The target is a DUF4864 domain-containing protein from Sphingomonadales.

Target sequence: MPGPNYHGNGSAIAVPGAPDISGLDDAQIDVMFDEAVARARPGEGKQAICVGLQGLADGAVKDAPERTIRRLAELLRLPAFPASQCRADATPFVTATKAEAILYTVRVESRDRKGVLTFWATAVFGNLGAHGMQFRLIRQAGRWVPEPTGLSVLS

Starting nanobody, numbered sequentially along the chain: QLQLVESGGGLVQAGGSMRLSCAASGFSFIYEIGWHRQAPGKQRELVAKIEYAKPSYDDSVKGRFTISRDNTKNTVYLQMNSLKVEDTAVYYCAATRLRILESKTYWGQGTQVTVSS

Folding the sequences together gives this model.
Amino acid sequence: MPGPNYHGNGSAIAVPGAPDISGLDDAQIDVMFDEAVARARPGEGKQAICVGLQGLADGAVKDAPERTIRRLAELLRLPAFPASQCRADATPFVTATKAEAILYTVRVESRDRKGVLTFWATAVFGNLGAHGMQFRLIRQAGRWVPEPTGLSVLS
Amino acid sequence: QLQLVESGGGLVQAGGSMRLSCAASGFSFIYEIGWHRQAPGKQRELVAKIEYAKPSYDDSVKGRFTISRDNTKNTVYLQMNSLKVEDTAVYYCAATRLRILESKTYWGQGTQVTVSS
């Protein structure tokens, strides 16, 4: 039933649980990626960063918004690349230059009836090195604040 | 070389316990890892998984099975308690590694669990 009834989509079937940052403002996205950076700052040997969004259904990492990529480049004072220009089978690297990198990802998991997000923020920095944490994104005193849920992963 | 190796299966009486292990090698980062099972003549079904750090279970095993992960040994475990004859199946370890633009699921060769009355 694809095609004719896809108004706002041209695909056959939308994948349930796909990443969805539509409707989020820049401040929300910035807080989520700041938490990914907080999982691990680039070490001395890192020459670049890679920035992506992780999908719910298949776990695949796609490009983060261009604004986010530029913002993190400025914040960390390193060249930054969309995830599609990187590899992360082991230690992440920029495909074209082989520059050793750290990969930052965000994965939006859910939104409740009041619009409160739950997300994972992850840094992947080595062959067996990654650190991820889960947060709720809370509106507090006019600011977006990440509240840890207590779930984390370290590998 | 990416490999998943299951162990710990065998024969056990109903009401008993058993622990399955899955050793993963060659993986840089495993986003999701867990256990599926397939009884004779039936479709393979999810039993339990850990996605990041969040465990989840099929309703038929909740309260009886516990999945856990030891990152220092790159190993996942399935503790199975209060086993029933209907838990008899080949149990498969499955893992999804983090991949750019796509993901791929890797499967072990399976381990037999037989629950006798």

All structures and binding outcomes here are computed predictions rather than measurements.

## Variant 1

In the starting nanobody, our first reference, CDR1 residue Phe27 only grazes target Asn127 and Leu128. How does binding shift, if at all, with Phe27Trp?

Prediction: It hardly shifts, so the reference stays. The larger ring remains just as peripheral, although the binder moves and its Tyr31 loses contact with target Gln54 and Arg107.

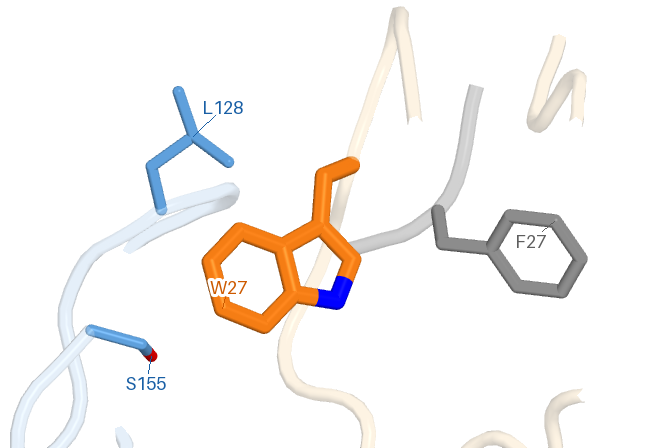
Phe27Trp, with the old side chain gray, the new one orange, and target Leu128 and Ser155 blue. Only one of the repeated predictions is pictured each time, with dashes for its possible hydrogen bonds; a bond that most other predictions lack is treated as absent in the text.

## Variant 2

Tyr52 in CDR2 hydrogen-bonds to target Gln54 and rests against the strand residues Gln54, Arg107, Trp120 and Val153. How does predicted affinity change with Tyr52Phe?

Prediction: It falls. No reliable binding pose emerges, but because only the hydroxyl is removed, its hydrogen bond probably matters.

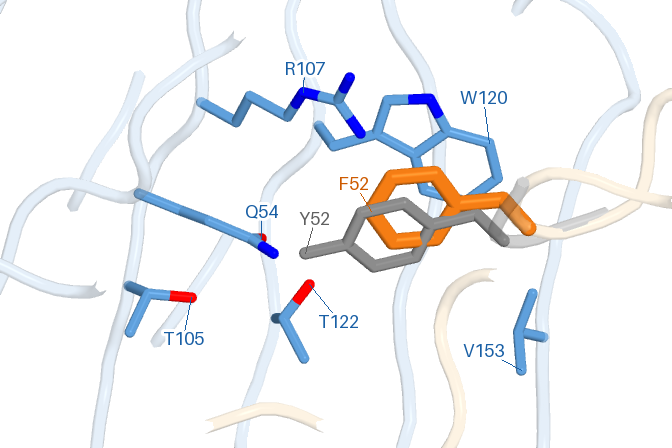
Tyr52Phe among target Gln54, Arg107, Trp120 and Val153.

## Variant 3

Binder Tyr52 bonds to target Gln54, while Glu102 in CDR3 just brushes target Ala60. Does Tyr52His/Glu102Ile help or hurt?

Prediction: It hurts modelled binding and leaves the pose uncertain. Histidine may be too short to replace tyrosine's hydrogen bond, though the two mutations cannot be separated.

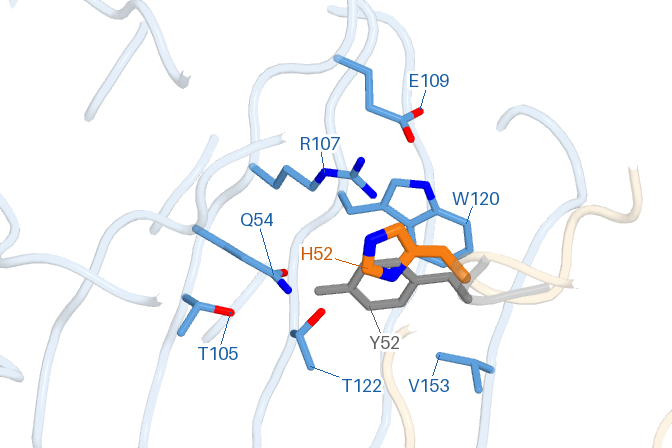
Tyr52His laid onto the reference pose, near target Gln54, Arg107 and Trp120.

## Variant 4

The binder's Tyr52 ring lies against target Arg107, Trp120 and Val153. What is the verdict on Tyr52Ile?

Prediction: Unfavourable, with weaker expected binding and no dependable pose. Isoleucine has neither ring nor hydroxyl, suggesting that hydrophobicity alone is insufficient here.

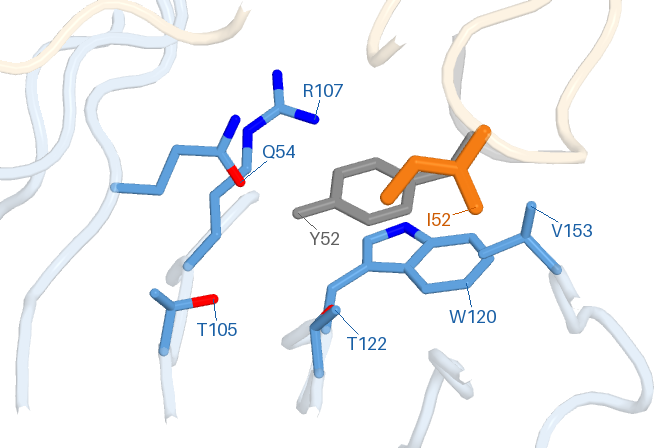
Tyr52Ile laid onto the reference pose, beside target Gln54, Trp120 and Val153.

## Variant 5

Arg97 in CDR3 leans on target loop residue Asp89 and hydrogen-bonds to its backbone. How does binding shift with Arg97Val?

Prediction: Computed binding shifts sharply upward, and this becomes the reference. Valine only skims Asp89. Binder Phe29 gains contact with target Ser155, and framework Asn71 with target Leu154, while binder Tyr31 loses target Gln54 and Arg107. A compact side chain may let the whole binder settle better.

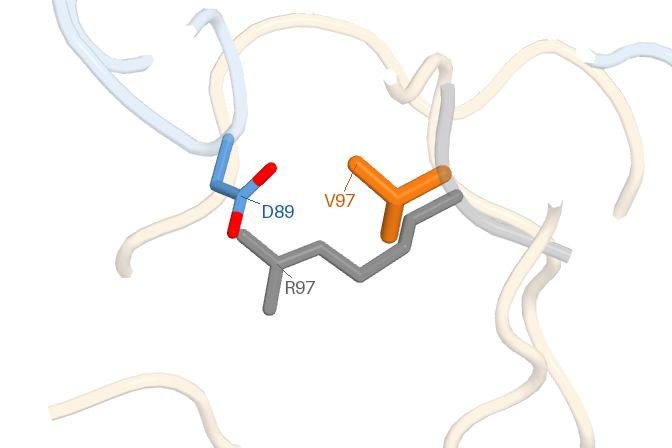
Arg97Val beside target Asp89.

## Variant 6

Ala53 in CDR2 sits against target Trp120 and Leu151. What happens to predicted affinity with Ala53Trp?

Prediction: It falls steeply, and the binder cannot be placed with confidence. A space that suits a methyl group probably cannot hold an indole.

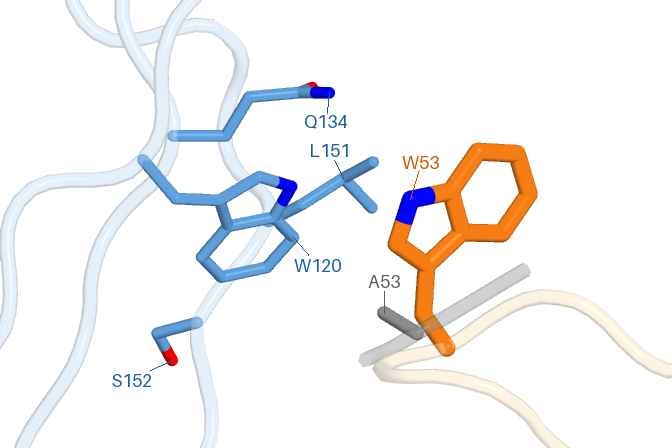
Ala53Trp near target Trp120 and Leu151.

## Variant 7

Phe29 in CDR1 covers target strand residues Thr122, Val124, Ala130, Val153 and Ser155. Does Phe29Leu help or hurt?

Prediction: It hurts predicted binding. Of that patch, leucine reaches only Val124 and Ala130. The broad phenyl ring seems to fill this largely nonpolar surface better.

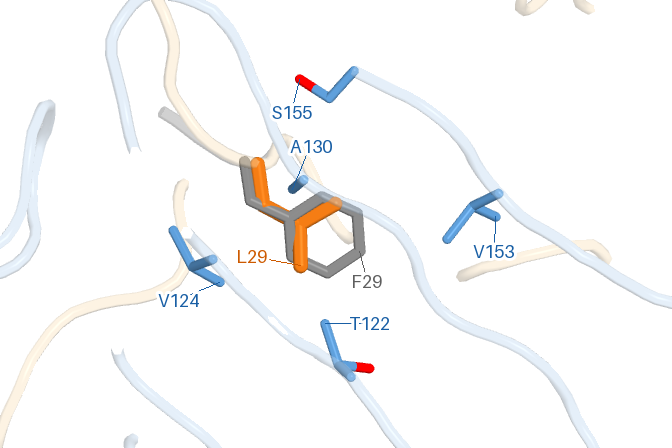
Phe29Leu against target Thr122, Val124, Ala130, Val153 and Ser155.

## Variant 8

Ser28 in CDR1 hydrogen-bonds to the target backbone at Ala88 and Asp89, touches target Ala90, and bonds through its own backbone to target Ser155. What is the verdict on Ser28Gly?

Prediction: Favourable. Modelled binding improves, and the mutation joins the reference. Glycine keeps only the backbone bond to Asp89, while binder Phe27 now rests on target Ala90 and Asn127. Glycine's small size and backbone freedom may improve the loop's fit enough to outweigh the lost bonds.

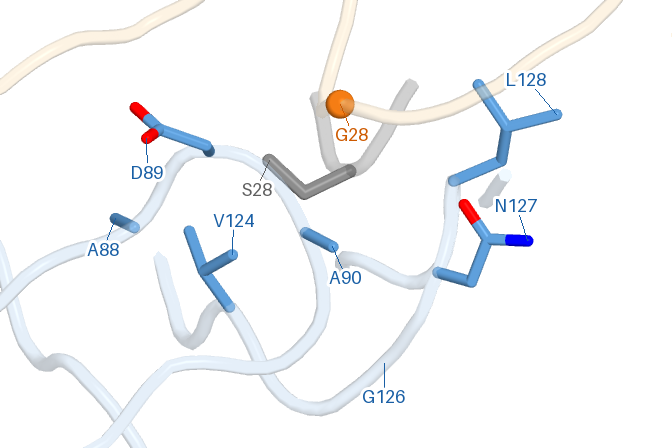
Ser28Gly near target Ala88, Asp89, Ala90 and Asn127.

## Variant 9

In CDR3, Arg99 forms a salt bridge with target Asp89 but lies near the positive target Arg87, and Leu101 touches target Lys62 and Ser84. Both pair with the backbone of target Val61. How does binding shift with Arg99Gly/Leu101Asp?

Prediction: Expected binding shifts upward, and both mutations enter the reference. The backbone pairing survives, Asp101 forms a salt bridge with Lys62, and binder Ile30 gains a backbone bond to target Ser155. Less repulsion and the new charge pair could each contribute, but neither mutation is tested alone.

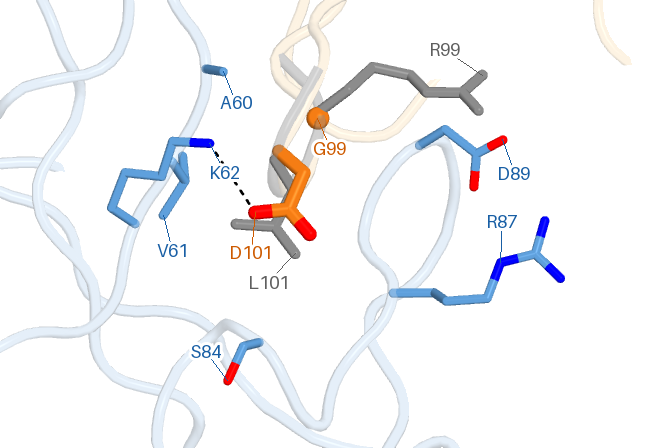
Arg99Gly/Leu101Asp alongside target Val61, Lys62, Arg87 and Asp89.

## Variant 10

Binder Phe29 still spans target Thr122, Val124, Ala130, Val153 and Ser155. How does predicted affinity respond to Phe29Tyr?

Prediction: It drops sharply. Tyrosine retains only Val124 and Ala130, and CDR1 loses backbone bonds to target Asn127 and Ser155. The added hydroxyl probably lacks room or a polar partner, displacing the loop.

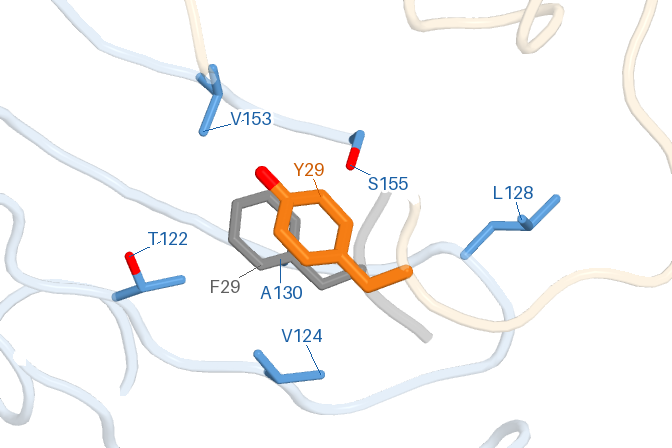
Phe29Tyr among target Thr122, Val124, Ala130 and Val153.

## Variant 11

Leu98 in CDR3 rests on target Val61. Does Leu98Tyr help or hurt?

Prediction: It badly hurts computed binding. Tyrosine adds contacts with target Gln54, Leu103, Thr105 and Val124, including a hydrogen bond to Thr105. Elsewhere, bonds to target Ser155 and Gly59 give way to others. The contacts do not readily explain the loss, though the larger ring may strain the fit.

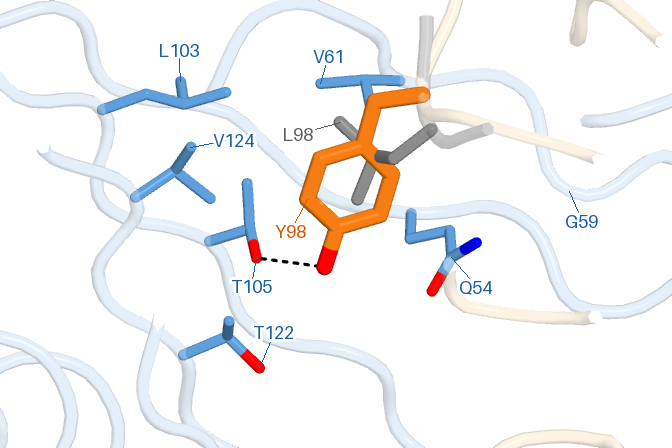
Leu98Tyr among target Gln54, Val61, Leu103, Thr105 and Val124.

## Variant 12

Binder Phe29 covers the patch around target Val124, while Ile100 in CDR3 nestles against target Val61, Ala83, Ser84, Arg87 and Ala88. What is the verdict on Phe29Ile/Ile100Ala?

Prediction: Unfavourable, with much weaker modelled binding and no trustworthy pose. Shrinking both side chains probably strips away nonpolar packing, but the share due to each is unknown.

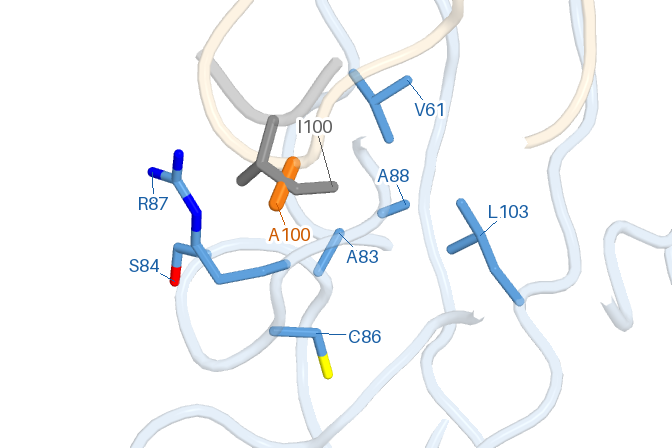
Ile100Ala near target Val61, Ala83, Ser84, Arg87 and Ala88.

## Variant 13

Ile30 in CDR1 bonds through its backbone to target Ser155, and Tyr106 in CDR3 lightly touches target Asp89. How does binding shift with Ile30Trp/Tyr106Phe?

Prediction: Computed binding shifts far downward. Trp30 merely grazes target Leu128, Phe106 makes no lasting contact, and CDR1 loses backbone bonds to target Asp89, Asn127 and Ser155. Tryptophan's bulk may unseat the loop, although either mutation could be responsible.

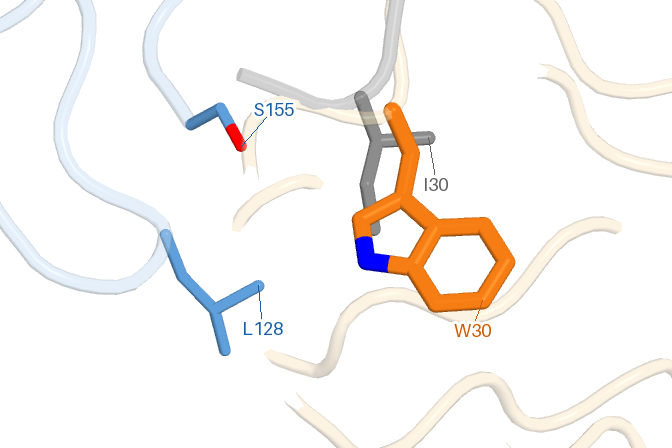
Ile30Trp beside target Leu128 and Ser155.

## Variant 14

Tyr31 in CDR1 now makes only glancing contact with target Gln54, Asp58, Gly59 and Arg107. What change in predicted affinity follows Tyr31Pro?

Prediction: It falls a long way. Proline rests on Gln54, but binder Phe29 and Ile30 lose target Ser155, and binder Ile100 loses target Val61. Proline's constrained backbone plausibly disturbs its neighbours.

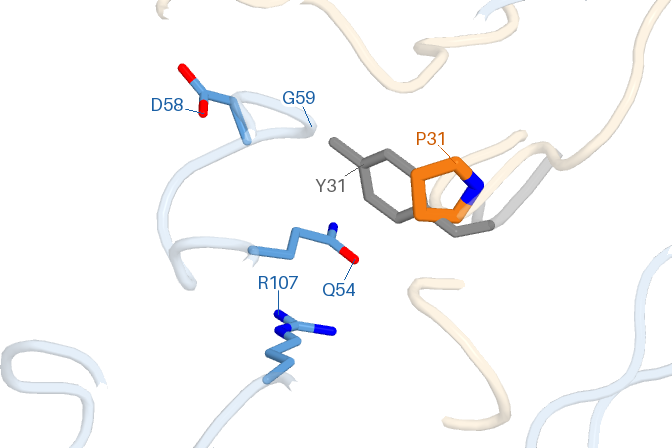
Tyr31Pro near target Gln54, Asp58, Gly59 and Arg107.

## Variant 15

Binder Phe27 skirts the target loops around Asp89 and Asn127, while binder Tyr52 bonds to target Gln54. Does Phe27Pro/Tyr52Asn help or hurt?

Prediction: It greatly hurts expected binding, and the pose is unresolved. Losing tyrosine's ring and reach is a likely cause, and proline may also distort CDR1.

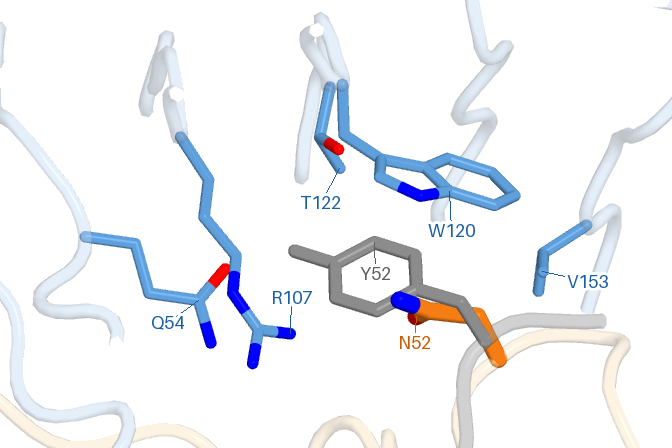
Tyr52Asn among target Gln54, Arg107, Trp120 and Val153.

## Variant 16

Binder Tyr52 contacts target Gln54, Arg107, Trp120 and Val153, and binder Gly99 pairs with the backbone of target Val61. What is the verdict on Tyr52Leu/Gly99Trp?

Prediction: Unfavourable, with far weaker predicted binding and no convincing pose. Leucine cannot supply the bond to Gln54, and tryptophan may crowd the backbone pairing, so either could contribute.

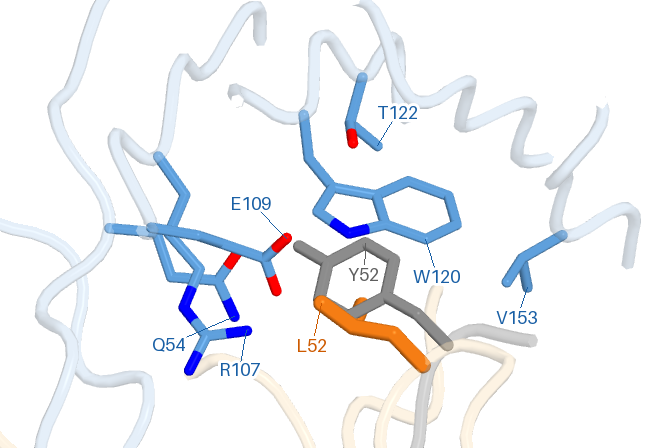
Tyr52Leu beside target Gln54, Arg107, Trp120 and Val153.

## Variant 17

Binder Asp101 makes a backbone bond with target Val61 and a salt bridge with target Lys62. How does binding shift with Asp101Pro?

Prediction: Modelled binding stays about level, and the reference is kept. Proline loses both interactions and just brushes target Arg87. New bonds from binder Asn71 and Ile100 to the target backbone at Ser152 and Ala88, respectively, may compensate.

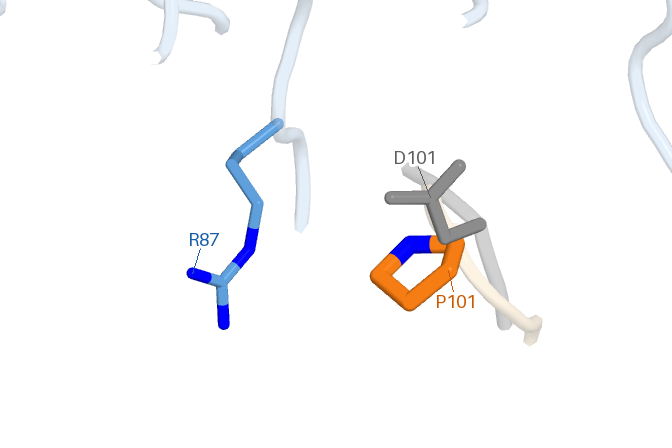
Asp101Pro near target Arg87, with the reference binder laid onto the new pose.

## What the predictions favour

The best design is variant 9, carrying Ser28Gly/Arg97Val/Arg99Gly/Leu101Asp. Its predicted binding is far better than the start's, with moderate confidence in the modelled interface.

Final sequence: QLQLVESGGGLVQAGGSMRLSCAASGFGFIYEIGWHRQAPGKQRELVAKIEYAKPSYDDSVKGRFTISRDNTKNTVYLQMNSLKVEDTAVYYCAATVLGIDESKTYWGQGTQVTVSS

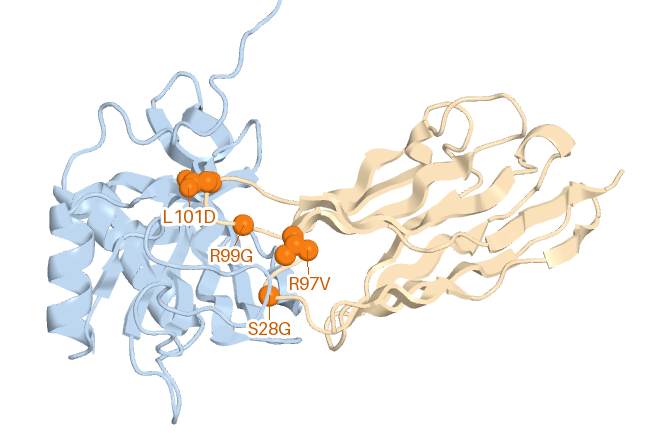
The final complex, with the target pale blue, the binder pale orange and side chains that differ from the start as orange spheres.

The predictions favour two aromatic binder residues on the target's strands: phenylalanine at 29 for the patch around Val124, and tyrosine at 52 to lie against Arg107 and Trp120 while bonding to Gln54. Nearby, binder Glu51 pairs with target Arg107. In CDR3, nonpolar Leu98 and Ile100 rest on target Val61, whose backbone bonds to binder positions 99 and 101.

Near the target's Asp89 loop, they favour compact binder residues, with glycine at 28 and valine at 97. Gly99 and Asp101 are favoured as a pair, though the salt bridge to target Lys62 appears replaceable.

They argue against replacing binder Phe29 or Tyr52 even with close relatives, against large aromatics at 53, 98 and possibly 30, and against proline at 31. Extra contacts alone do not ensure better predicted binding, and preserving the fit of the binder's loops appears to matter more.